Variants of an antibody Fv against a Sinomicrobium CHAP domain-containing protein

The target was a CHAP domain-containing protein from Sinomicrobium: MATRMYLPGWLYLLVLGYGHLAFANDVSTLRRVYTAEVGVKEATGHNDGKRVAEYLRYTGLGEGYEWCAAFVSFCFNKAGYAQPRTPWSPALLPDRKVIRRNKKGGEAQKTPRAGDVFGLYNTSLGRIAHAGFIDRWTGNWAYTVEGNVNNAVVRKRRPVRTLTVIARWTDD

The starting Fv, numbered sequentially along each chain, was: VH: EVQLVQSGAEVKKPGSSVKVSCKASGYTFTDYWMHWVRQAPGQGLEWIGEIDPEDGDTKYNQKFKDRATLTVDKSTSTAYMELSSLRSEDTAVYYCARADGIYYPYVLGVWGQGTLVTVSS VL: DIQMTQSPSSVSASVGDRVTITCKASQSNIAPVAWYQQKPGKSPKLLIYKFSDSQSGVPSRFSDSGSGTDFTLTISSLQPEDFATYFCQQDHQRVLTFGGGTKVEIK

All structures and effects on binding described here were computed, not measured.

The first mutant carried heavy-chain W33L/G101I. Trp33 had rested against target Gly126, while Gly101 had only grazed target Asp95. Modelled binding fell relative to the starting design, which remained the running best. The mutant could not be placed reliably on the target. A lost aromatic contact or crowding at position 101 could have been responsible.

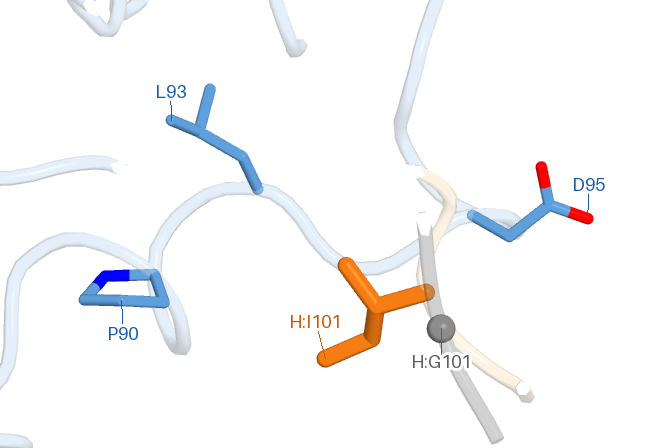
Heavy-chain G101I is shown near target Pro90, Leu93 and Asp95, with the old side chain gray, the new one orange and target residues blue. Only one of the repeated predictions is pictured each time, with dashes for its possible hydrogen bonds; the text counts only contacts that most of the models share.

Heavy-chain I102Y replaced an isoleucine in marginal contact with target Asp95 and Arg101. Predicted association with the target deteriorated. No dependable pose emerged, so a poor fit for the larger ring was only an inference.

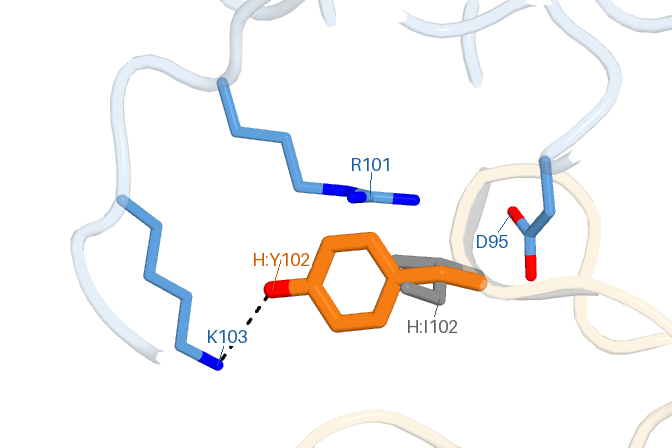
Heavy-chain I102Y is shown with target Asp95, Arg101 and Lys103.

Light-chain I30V shortened a side chain that lay against target Leu61, Tyr65 and Trp88. The replacement made the binder neither tighter nor looser in the model and was not kept. Val30 retained only the Tyr65 contact, while heavy-chain Tyr106 gained one with target Gly126. The extra methyl group of isoleucine apparently mattered little.

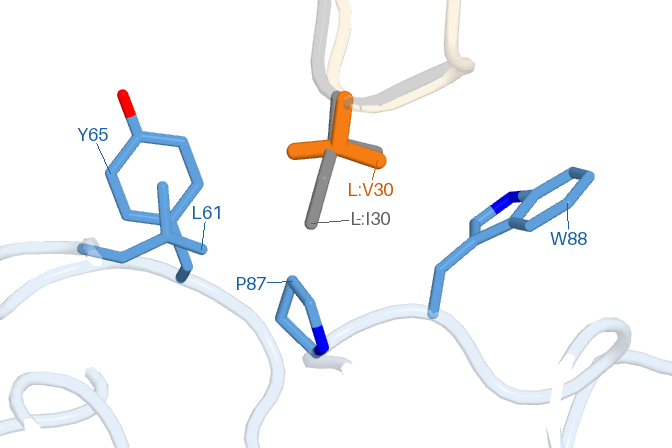
Light-chain I30V is shown with target Leu61, Tyr65, Pro87 and Trp88.

Heavy-chain G101L/Y103H altered two CDR-H3 residues. Gly101 had sat near target Asp95. Tyr103 had hydrogen-bonded to target Arg101, paired backbones with Ile128, and packed against both, along with Thr164 and Val165. The predicted effect was to reduce binding, and the binding geometry was uncertain. Histidine may have covered this strand surface less well, or leucine may have lacked room.

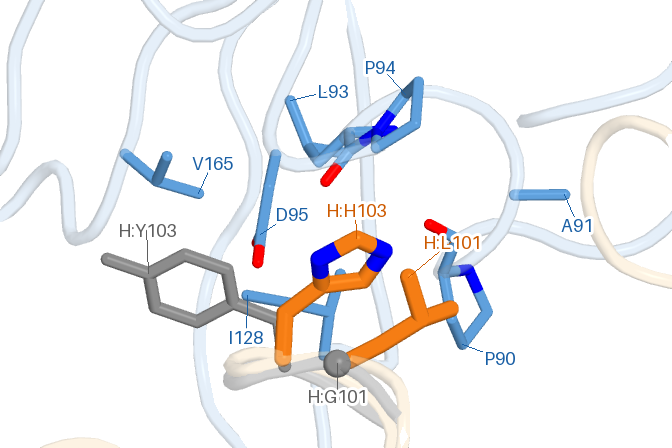
Heavy-chain G101L/Y103H is laid onto the earlier pose near target Asp95, Ile128 and Val165.

Heavy-chain I102P/Y103E replaced the same tyrosine and the isoleucine beside target Asp95 and Arg101. So edited, the binder was expected to bind less strongly. Its contacts could not be assigned, but proline may have distorted the loop, and glutamate would be a poor substitute for a ring on nonpolar target residues.

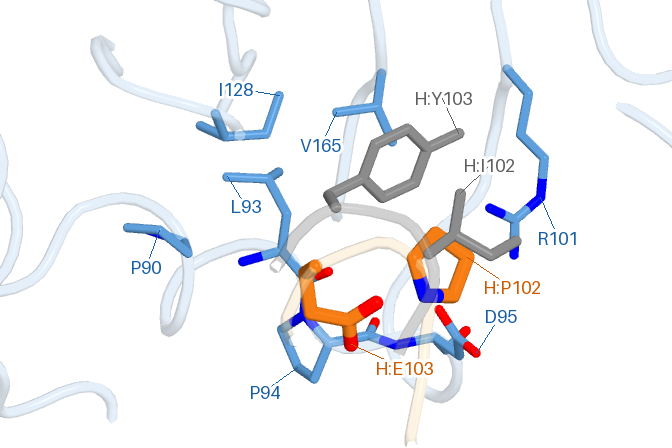
Heavy-chain I102P/Y103E is laid onto the earlier pose near target Asp95, Arg101, Ile128 and Val165.

The next mutant combined heavy-chain Y104L with light-chain F51S. Tyr104 had contacted target Trp88, Pro90 and Arg127, and Phe51 had covered target Thr86, Pro87, Trp88 and Ala91. Per the model, binding declined relative to the running best. No reliable complex was obtained. Removing two rings around target Trp88 plausibly cost packing, although their contributions were not separated.

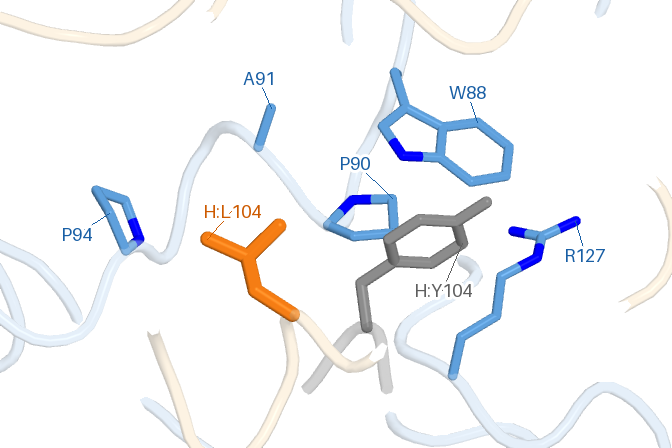
Heavy-chain Y104L is shown with target Trp88, Pro90 and Arg127.

Heavy-chain I102F again changed the isoleucine that brushed target Asp95 and Arg101. Computed association worsened, and the pose was unresolved. Since phenylalanine behaved like tyrosine, ring bulk or the loss of isoleucine's branched shape seemed a likelier cause than the hydroxyl.

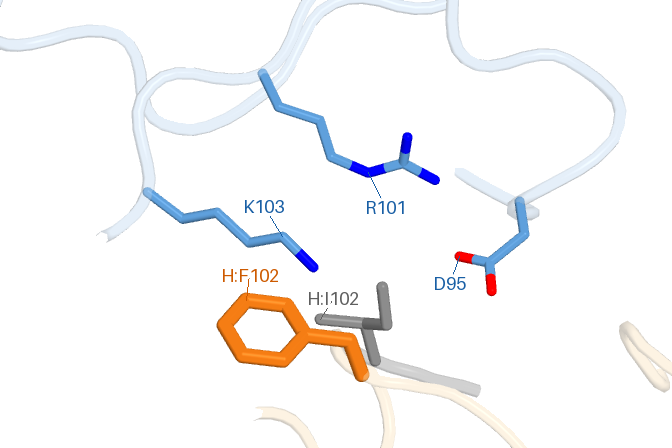
Heavy-chain I102F is shown with target Asp95, Arg101 and Lys103.

In heavy-chain E54Y/P105S, both original residues had made only slight contact, Glu54 with target Lys103 and Pro105 with target Gly126 and Arg127. The pair was predicted to make a tighter binder, and this mutant became the running best. Tyr54 merely grazed target Lys104, as Ser105 did target Gly126. However, heavy-chain Tyr106 gained packing on target Gly126, and light-chain Arg94 on target Ser124 and Gly126. Removing proline may have let CDR-H3 settle, but this mutant isolated neither replacement.

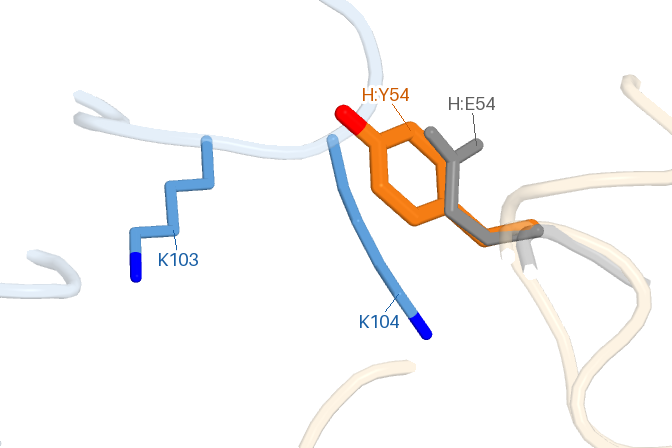
Heavy-chain E54Y is shown with target Lys103 and Lys104.

Heavy-chain Y106N was then paired with light-chain F51Y. Tyr106 had leaned on target Gly126, and Phe51 on target Thr86, Pro87, Trp88 and Ala91. The modelled effect was to improve binding, and both were carried forward. Tyr51 hydrogen-bonded to target Thr86 and kept most of the ring's packing, whereas Asn106 scarcely reached target Trp88. Heavy-chain Tyr54 and Ile102 gained contacts with target Lys103 and Lys104, respectively, and heavy-chain Tyr104 lost its packing on target Trp88. The new hydroxyl may have helped, though its share was unknown.

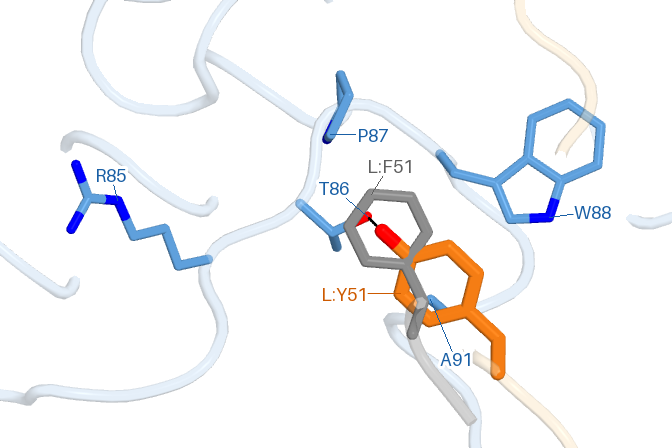
Light-chain F51Y is shown with target Thr86, Pro87, Trp88 and Ala91.

Heavy-chain Y54E restored glutamate in CDR-H2, where tyrosine had packed against target Lys103 and Lys104. With this replacement, the binder was predicted to bind far more strongly and became the running best. Glu54 made little contact with target Lys104, but its charge may have suited the lysine-rich loop. Heavy-chain Tyr103 gained a hydrogen bond to the target Lys103 backbone, and heavy-chain Tyr104 returned to target Trp88. Light-chain Tyr51 lost its bond to target Thr86, suggesting that this bond was dispensable.

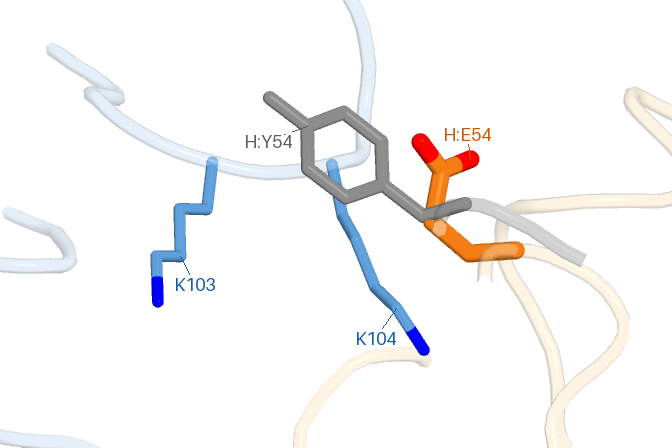
Heavy-chain Y54E is shown with target Lys103 and Lys104.

Heavy-chain E54S/S105G replaced the glutamate near target Lys104 and a serine that by then hydrogen-bonded to the target Gly126 backbone through both its side chain and its backbone. Modelled binding dropped sharply from the running best. Ser54 stayed peripheral, Gly105 made neither bond, and heavy-chain Tyr103 lost its bond to target Lys103. A more flexible loop, the lost charge or both could have accounted for this.

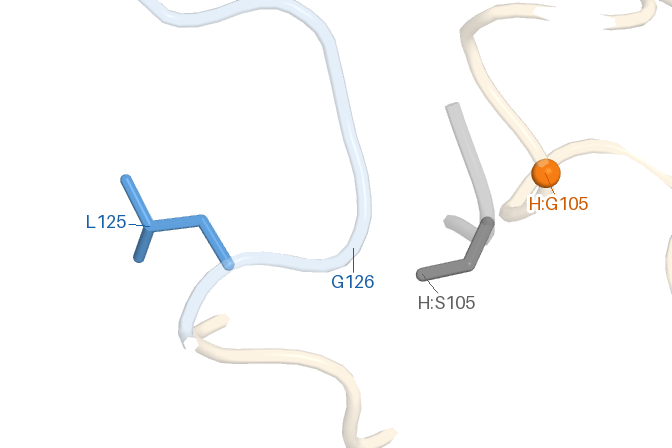
Heavy-chain S105G is shown with target Leu125 and Gly126.

Light-chain P32L/Y51L changed two residues lying against target Trp88, with Tyr51 also covering target Thr86 and Pro87. Predicted association deteriorated greatly. Leu32 still met target Trp88, but Leu51 instead contacted target Thr59, Leu61 and Pro87. Light-chain Ile30 lost its packing on target Leu61 and Tyr65, and heavy-chain Trp33 its hydrogen bond to target Tyr121. The leucines apparently shifted the fit, suggesting that shape mattered beyond hydrophobicity.

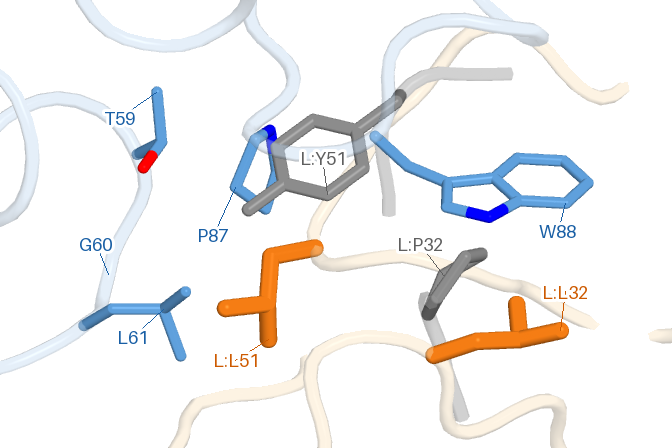
Light-chain P32L/Y51L is shown near target Thr59, Leu61, Pro87 and Trp88, with the old binder laid onto the new pose.

Light-chain R94E reversed the charge of a CDR-L3 residue that had hydrogen-bonded to the target Thr123 backbone and lain along Ser124, Leu125 and Gly126. It made a far looser binder in the model. Glu94 retained packing on target Ser124 and Leu125 only, and heavy-chain Lys59 took over the Thr123 bond. The likely reason was that glutamate lacked arginine's reach and could not donate a hydrogen bond to a backbone carbonyl.

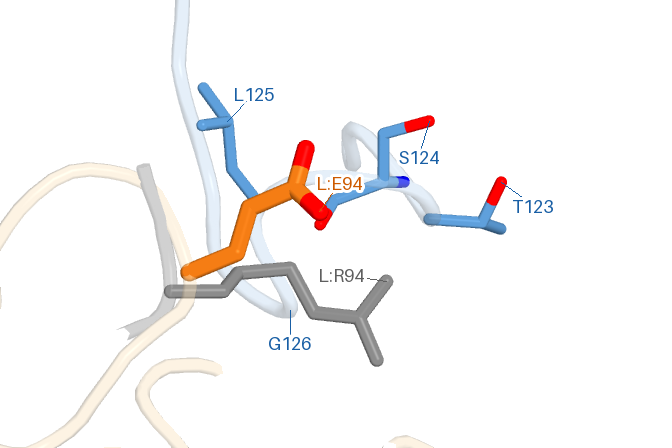
Light-chain R94E is shown with target Thr123, Ser124, Leu125 and Gly126.

Heavy-chain W33Y/I102P replaced a tryptophan hydrogen-bonded to target Tyr121 and an isoleucine resting on target Lys104. The computed effect was to reduce binding. Tyr33 preserved the bond, but Pro102 only skimmed target Asp95. Heavy-chain Asp31 and Tyr103 lost their bonds to the backbones of target Gly105 and Lys103, and heavy-chain Asp52 lost its salt bridge to target Lys104. Proline may have disturbed the fit to this loop, although it was never tested alone.

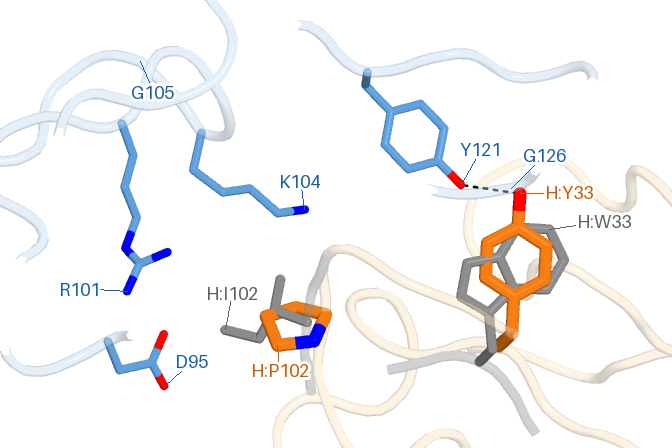
Heavy-chain W33Y/I102P is shown with target Asp95, Lys104, Gly105 and Tyr121.

The best design overall was the Y54E mutant, predicted to bind far better than the start. It differed from the start by heavy-chain P105S/Y106N and light-chain F51Y: VH: EVQLVQSGAEVKKPGSSVKVSCKASGYTFTDYWMHWVRQAPGQGLEWIGEIDPEDGDTKYNQKFKDRATLTVDKSTSTAYMELSSLRSEDTAVYYCARADGIYYSNVLGVWGQGTLVTVSS VL: DIQMTQSPSSVSASVGDRVTITCKASQSNIAPVAWYQQKPGKSPKLLIYKYSDSQSGVPSRFSDSGSGTDFTLTISSLQPEDFATYFCQQDHQRVLTFGGGTKVEIK

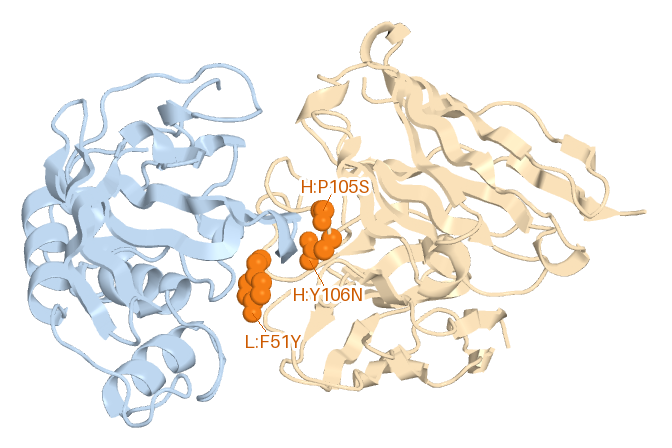
The final complex is shown with the target pale blue, the binder pale orange and side chains differing from the start as orange spheres.

Overall, the predictions favored aromatic residues at heavy-chain 103, against target Ile128, Thr164 and Val165, and at heavy-chain 104 and light-chain 51, around target Trp88. Along the target backbone from Thr123 to Gly126, they favored the hydrogen-bond donors light-chain Arg94 and heavy-chain Ser105. Near target Lys104, the preferred design presented acidic heavy-chain Asp31, Asp52 and Glu54 with branched Ile102, while heavy-chain Trp33 bonded to target Tyr121. Light-chain 30 tolerated valine. Single replacements argued against aromatics at heavy-chain 102, tyrosine at heavy-chain 54 and glutamate at light-chain 94. Paired replacements argued less directly against removing the rings at heavy-chain 104 and light-chain 51, and against heavy-chain bulk at 101, proline at 102, loss of tyrosine at 103 and glycine at 105.